# Nanobody mutations against an HTH cro/C1-type domain-containing protein

The target is an HTH cro/C1-type domain-containing protein from Hyphomicrobiales, possibly a single domain of it.

Target sequence: MDSGLFLCFFNEMFPSGRILKAARVGMGLNPDEVAEEAGISRASLSRLEAGSLSVSVKVADSVRKVLENYGVRFLTGDGAVGPSIRFPVDYQG

Starting nanobody (both chains are numbered sequentially): QVQLVESGGGLVQAGDSLRLSCAASGLTRPLEASGWFRQAPGREREFVASIISTGRIFYGTDSVKGRFAISRDNAKNTMYLQMNSLKPEDTAVYYCAALLYDDSDELTEYWGQGTQVTVSS

In silico complex, binder last:
């Protein structure tokens, strides 16, 4: 019985919607602007950022790509630290 | 019903290449992610590579990265694993897996039956 092995891997390697929200807020990006650049509705972004499981992987990855284009990197956790958001080198807050 | 069928396994010599295929059928929802896992005798099933619906790719270990390449053909609902420079330690049953939402909107994993790859020295 495969006890969710692929689901477990996917959840560990892909940033959650709340991590994506933290990155957007940390970059000072307007949610309407991010939704437009990701090609999704504002409602879809809101559901994603709230942690909704009804949002497709395509929507989540489209938002991730927008944030990566602004220089954000998403790092997986290990046994010592959890997942991380790396801001671009010129980041000032 | 969702079915995943692997093919392309076999017996090869170290240094050879193989291309595995995974054909998906019975999809009632869009495929969110697909990937390859492998299980050698006496070992736990391990992640090899995955591709998600947007084309973003993940690889398991450094020893696989650079030698294996995952790809897909959306028109055929088929995913591929190109395995180059094969080593005896790559000997395993290779399993195709997929993630898609079921009728209850729960993200659910589906598995193929596996295909044997044997690499002799």
């Amino acid at each position: 019985m495969d006890s969710g092995l692929f689901l477990c891997f996917f959840n560990e390697m892909f940033p959650s919607g709340r991590i994506l929200k933290a990155a957007r807020v940390g970059m000072g990006l307007n949610p309407d602007e991010v939704a437009e650049e990701a090609g999704i509705s504002r409602a879809s972004l809101s559901r994603l950022e709230a942690g909704s499981l009804s949002v497709s992987v395509k929507v989540a990855d489209s938002v991730r790509k927008v944030l990566e284009n602004y220089g954000v990197r998403f790092l997986t956790g290990d046994g010592a630290v959890g997942p991380s958001i790396r801001f671009p080198v010129d980041y000032q807050g | 019903q969702v079915q995943l069928v692997e093919s392309g396994g076999g017996l090869v010599q170290a240094g050879d290449s193989l291309r595995l295929s995974c054909a998906a059928s019975g999809l009632t929802r869009p495929l969110e992610a697909s990937g390859w896992f492998r299980q050698a005798p006496g070992r736990e099933r391990e992640f090899v590579a995955s591709i998600i619906s947007t084309g973003r790719i993940f690889y398991g270990t450094d020893s696989v990265k650079g030698r294996f390449a995952i790809s897909r053909d959306n028109a055929k609902n088929t995913m591929y694993l190109q395995m180059n420079s094969l080593k005896p330690e790559d000997t395993a049953v290779y399993y195709c897996a997929a993630l898609l939402y079921d009728d209850s909107d729960e993200l659910t994993e589906y598995w193929g039956q596996g295909t044997q790859v044997t690499v002799s020295s």

All structures, and all gains, losses and neutral effects reported here, are computed rather than measured.

## Step 1

Binder glycine 35, which grazes target Phe6, is mutated to tryptophan. Predicted binding under this mutation is impaired, and the starting design remains the reference. The variant has no reliable pose; an indole ring may not fit where there was no side chain.

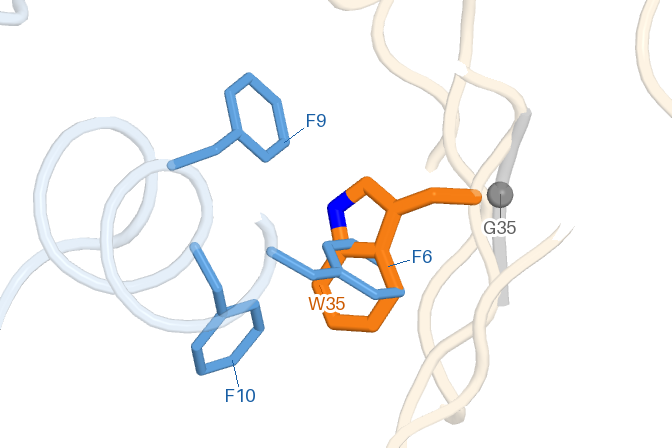
Glycine 35 to tryptophan, overlaid on the reference pose near Phe6, Phe9 and Phe10, with the old residue gray, the new one orange and target residues blue. The close-ups each come from a single predicted structure, whose polar contacts are dashed; the text goes by what most predictions agree on, which may be fewer bonds.

## Step 2

Binder threonine 54 is mutated to tyrosine. The threonine rests against target Lys58 and Asp61 and hydrogen-bonds to the latter. Upon mutation, the complex is predicted to form much less readily, and the reference stands. No dependable pose emerges, perhaps because this polar site closely matches threonine's shape.

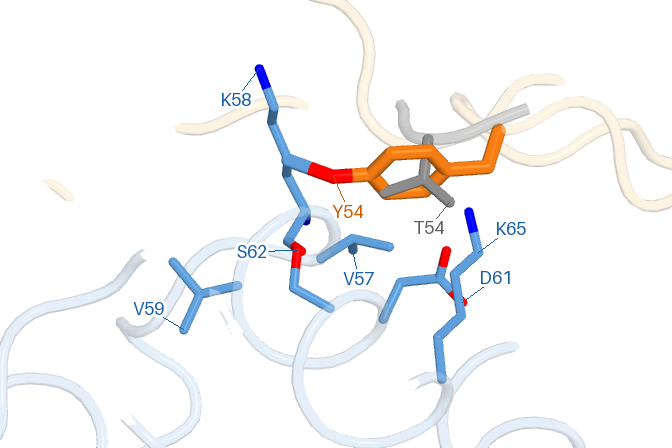
Threonine 54 to tyrosine, with target Lys58 and Asp61.

## Step 3

Three binder mutations are combined: arginine 56 to isoleucine, phenylalanine 58 to arginine and glutamate 109 to aspartate. Arg56 forms salt bridges with target Asp61 and Glu68, Phe58 contacts target Met13 and Phe14, and Glu109 hydrogen-bonds to the target backbone from Gly4 to Leu7.

After these mutations, the binder is predicted to bind more loosely, so none is kept. Its placement is uncertain. Lost salt bridges, a charge in a hydrophobic patch and aspartate's shorter reach could each contribute.

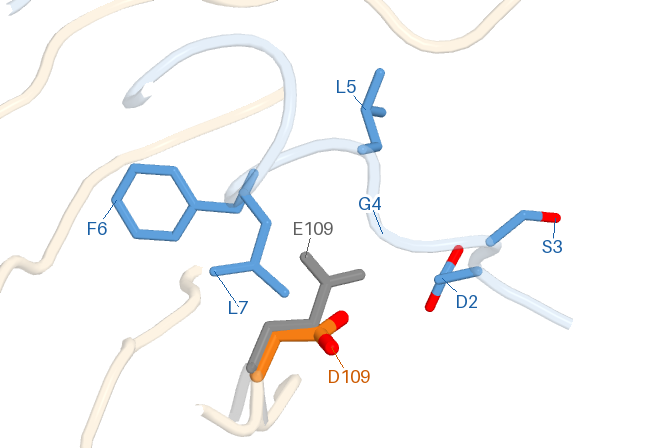
Glutamate 109 to aspartate, overlaid on the reference pose beside target Gly4 to Leu7.

## Step 4

Binder alanine 33, in marginal contact with target Phe6, is mutated to leucine. Modelled binding is improved, and this variant becomes the reference. Leu33 packs against target Phe6 and Phe10, while binder Leu99 loses contact with Phe10. The larger hydrophobic side chain probably fills space beside the two rings.

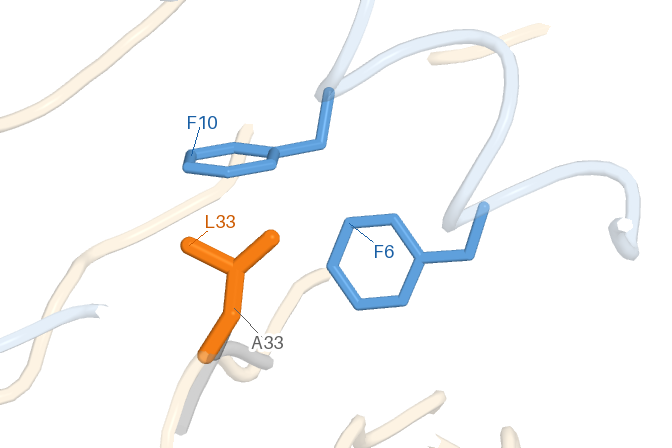
Alanine 33 to leucine, with target Phe6 and Phe10.

## Step 5

The binder receives serine 50 to valine, serine 53 to alanine and arginine 56 to lysine. Ser50 lies against target Phe6, Ser53 brushes target Lys58, and Arg56 pairs with target Asp61 and Glu68.

The complex is expected to form far less readily, leaving the reference unchanged. The model cannot place this variant reliably. Lysine retains the charge but may not span both carboxylates, although either serine mutation could also be responsible.

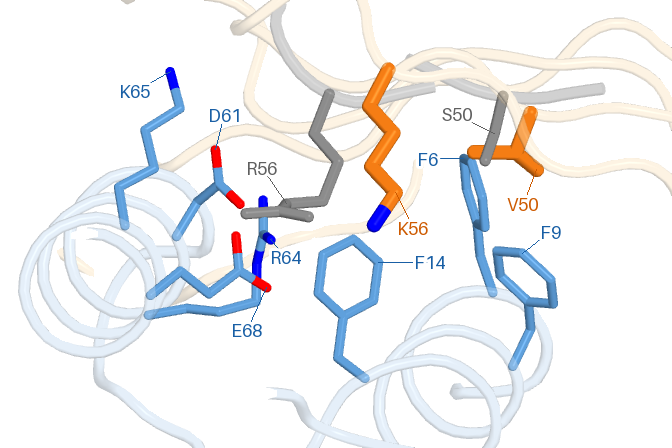
Arginine 56 to lysine and serine 50 to valine, with target Phe6, Asp61 and Glu68.

## Step 6

Binder tyrosine 101, which hydrogen-bonds to the backbone of target Leu53 and Val55, is mutated to histidine. The binder is now predicted to bind tighter and becomes the reference.

His101 keeps the Leu53 bond, loses the Val55 bond and packs against target Ser54. Binder Asp105, Phe58 and Leu99 gain contacts with target Ser54, Phe9 and Phe10, respectively, while binder Ile52 leaves target Asp61. The smaller ring may let CDR3 settle closer to this target loop.

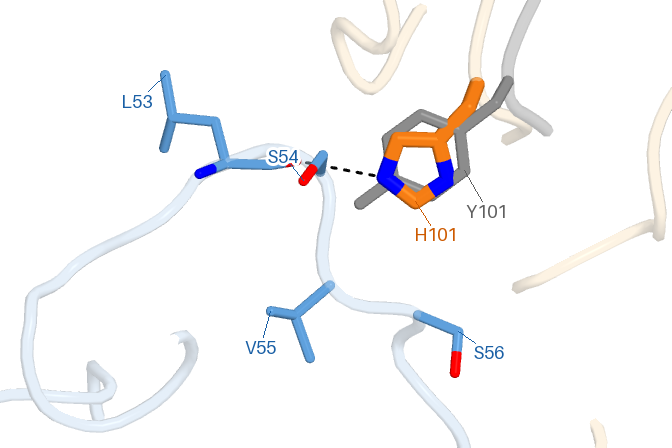
Tyrosine 101 to histidine, with target Leu53, Ser54 and Val55.

## Step 7

The binder mutations are glycine 35 to tyrosine, isoleucine 52 to asparagine and alanine 98 to methionine. Gly35 and Ala98 only skim target Phe6, whereas Ile52 packs against target Phe14 and Val57.

Predicted binding is severely impaired, and the reference is retained. With no trustworthy pose, crowding near Phe6 and a polar group in a hydrophobic site are both plausible causes.

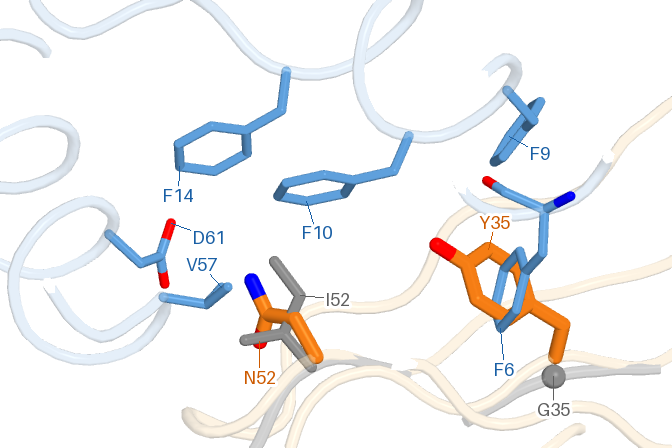
Isoleucine 52 to asparagine and glycine 35 to tyrosine, overlaid on the reference pose near target Phe6, Phe14 and Val57.

## Step 8

Binder alanine 98, at the edge of target Phe6, is mutated to proline. The modelled complex forms much less readily, and the mutation is dropped. The pose is unresolved. Proline lacks a backbone amide hydrogen and may distort the strand entering CDR3.

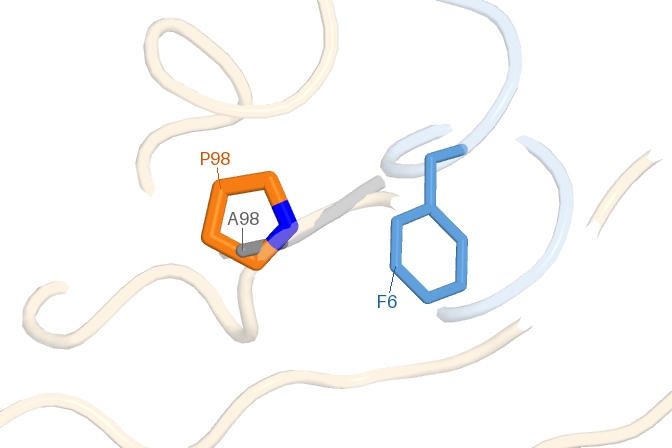
Alanine 98 to proline, overlaid on the reference pose beside target Phe6.

## Step 9

The binder receives leucine 100 to glutamine, serine 104 to aspartate and leucine 107 to phenylalanine. Only Leu107 has a consistent target contact, with Leu7.

After these mutations, the binder is expected to bind about as before, and the reference stays. Phe107 touches target Leu7 and Val57, while Gln100 and Asp104 find no steady partner. Binder Phe58 and Leu99 lose contact with target Phe9 and Phe10, respectively, which may offset any gain.

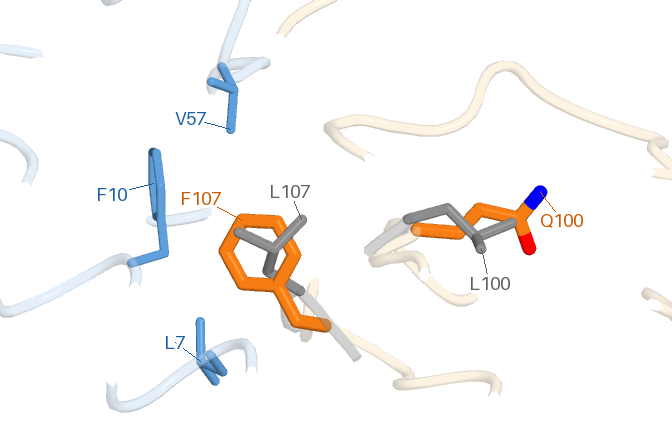
Leucine 107 to phenylalanine and leucine 100 to glutamine, with target Leu7, Phe10 and Val57.

## Step 10

Binder isoleucine 52 is mutated to methionine, arginine 56 to tryptophan and aspartate 105 to threonine. On the target, Ile52 contacts Phe14 and Val57, Arg56 bridges Asp61 and Glu68, and Asp105 touches Ser54.

Computed binding is strongly impaired, so the reference holds. Met52 adds a contact with target Asp61, Trp56 lies against target Phe14 and Arg64, and Thr105 only brushes the target loop. Binder Phe58 loses target Phe9. The missing salt bridges are a likely cost, though not an isolated one.

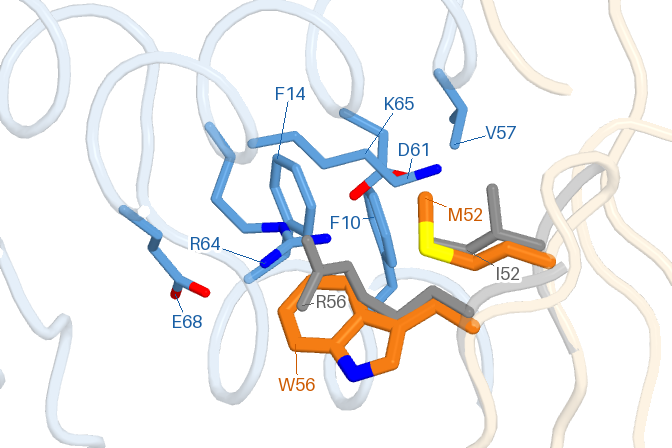
Arginine 56 to tryptophan and isoleucine 52 to methionine, with target Phe14, Asp61, Arg64 and Glu68.

## Step 11

The binder mutations are threonine 54 to serine, arginine 56 to tyrosine and histidine 101 to tyrosine. On the target, Thr54 engages Lys58 and Asp61, Arg56 pairs with Asp61 and Glu68, and His101 meets Leu53 and Ser54.

The complex is predicted to form far less readily, and none of the three is adopted. Ser54 of the binder keeps its hydrogen bond but loses its packing, Tyr56 retains only target Arg64, and Tyr101 shifts to target Ser56 without its backbone bond. Binder Glu32, Leu99 and Asp105 also lose contacts, so the penalty is probably shared.

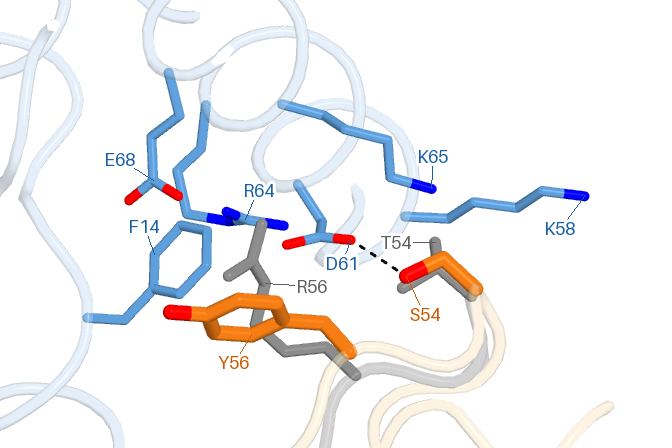
Arginine 56 to tyrosine and threonine 54 to serine, with target Lys58, Asp61, Arg64 and Glu68.

## Step 12

The binder receives leucine 33 to isoleucine, leucine 100 to glutamine and leucine 107 to phenylalanine. Leu33 contacts target Phe6 and Phe10, Leu100 has no stable partner, and Leu107 contacts target Leu7.

This binder is expected to bind tighter and becomes the reference. Ile33 reaches target Val57 as well as both rings, Gln100 stays free, and Phe107 keeps target Leu7. Binder Phe47 gains target Met13, binder Ile52 trades target Phe14 for Phe10 and Asp61, and binder Glu32 loses its packing and backbone bond at target Ser56 and Val57. Because the other two mutations were part of the neutral set in step 9, Ile33 is the likeliest contributor, but it is not tested alone.

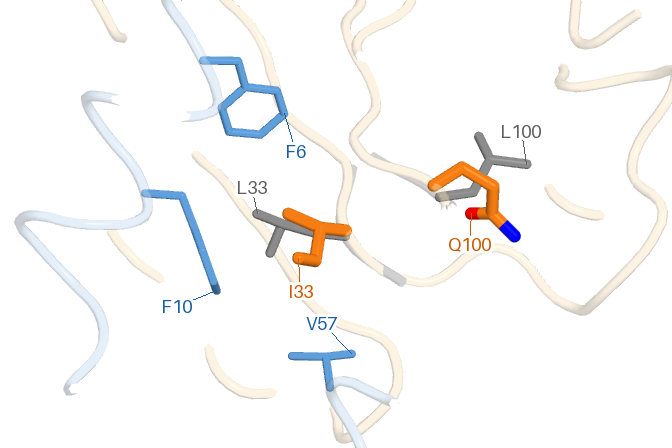
Leucine 33 to isoleucine and leucine 100 to glutamine, with target Phe6, Phe10 and Val57.

## Step 13

Binder glutamate 32 is mutated to tyrosine, threonine 54 to asparagine and glutamate 106 to phenylalanine. Glu32 grazes target Ser56 and Val57, Thr54 engages target Lys58 and Asp61, and Glu106 grazes target Leu53.

Predicted binding is greatly impaired, and the reference is unchanged. No reliable pose is available to apportion the loss between the new aromatic rings and the asparagine.

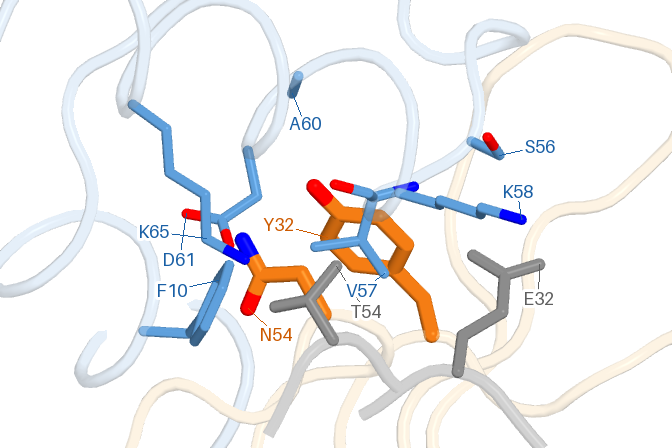
Glutamate 32 to tyrosine and threonine 54 to asparagine, overlaid on the reference pose near target Val57, Lys58 and Asp61.

## Step 14

Binder threonine 54, set against target Lys58 and Asp61, is mutated to asparagine alone. The complex is expected to form much less readily, so threonine stays. Asn54 preserves both contacts and the hydrogen bond, while binder Asp105 gains target Leu53 and binder Phe58 loses target Phe10. These small shifts do not explain so large a loss, which could itself account for step 13.

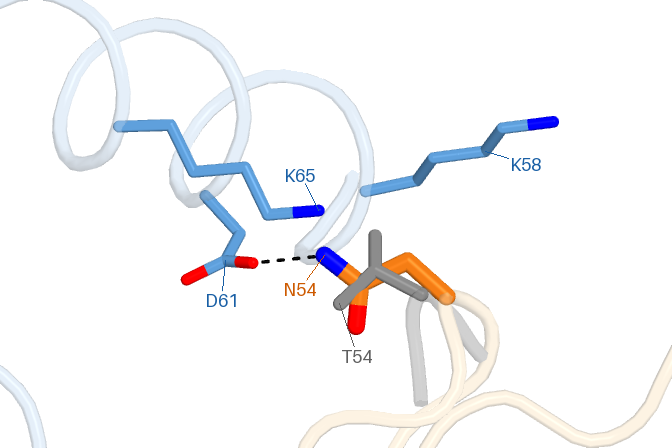
Threonine 54 to asparagine, with target Lys58, Asp61 and Lys65.

## Step 15

The binder mutations are serine 50 to asparagine, phenylalanine 58 to tryptophan and leucine 99 to isoleucine. On the target, Ser50 contacts Phe6, Phe58 covers Phe10, Met13 and Phe14, and Leu99 meets Phe6, Leu7 and Phe10.

The binder is predicted to bind far more loosely, and the reference stands. Its pose is uncertain, but this closely packed patch may tolerate little added bulk or altered branching.

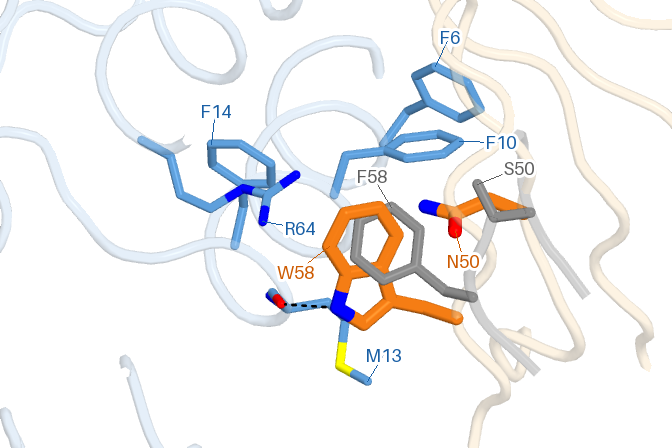
Phenylalanine 58 to tryptophan and serine 50 to asparagine, with target Phe6, Phe10, Met13 and Phe14.

## Step 16

The binder receives glutamate 32 to serine, threonine 54 to histidine and aspartate 105 to lysine. On the target, Glu32 skims Ser56 and Val57, Thr54 engages Lys58 and Asp61, and Asp105 touches Ser54.

Modelled binding is severely impaired, and the mutations are discarded. No dependable pose is found. Replacing Thr54 is a plausible cause given steps 2 and 14, though the charge changes may contribute.

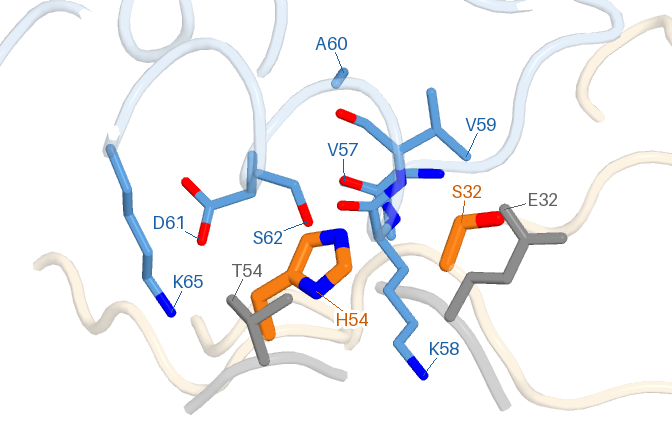
Threonine 54 to histidine and glutamate 32 to serine, overlaid on the reference pose near target Val57, Lys58 and Asp61.

## Final design and target preferences

The best design is that of step 12, carrying Ile33, Gln100, His101 and Phe107. Its interface is modelled with confidence, and it is predicted to bind far better than the start.

Final sequence: QVQLVESGGGLVQAGDSLRLSCAASGLTRPLEISGWFRQAPGREREFVASIISTGRIFYGTDSVKGRFAISRDNAKNTMYLQMNSLKPEDTAVYYCAALQHDDSDEFTEYWGQGTQVTVSS

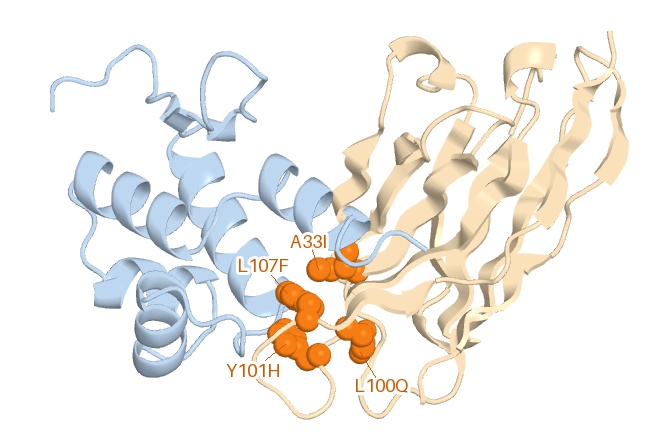
The final complex, with the target pale blue, the binder pale orange and side chains that differ from the start as orange spheres.

The predictions favor close hydrophobic cover of target Leu5, Phe6, Leu7, Phe9, Phe10, Met13 and Phe14. Binder Phe37, Phe47, Ile52, Phe58, Leu99, Phe107 and Trp111 supply much of it, with a branched aliphatic residue preferred over alanine at position 33.

Around this patch, they favor specific polar partners: binder Thr54 for target Asp61, Arg56 for target Asp61 and Glu68, His101 for the target Leu53 backbone, and Glu109 for the target backbone from Gly4 to Leu7. The evidence for Arg56 and Glu109 comes only from contacts and combined mutations.

Binder positions 100, 104 and 107 appear tolerant. The predictions disfavor aromatic bulk at binder position 35, proline at 98, larger residues at 50 (tested only in combination), and every tested replacement of Thr54 or Arg56.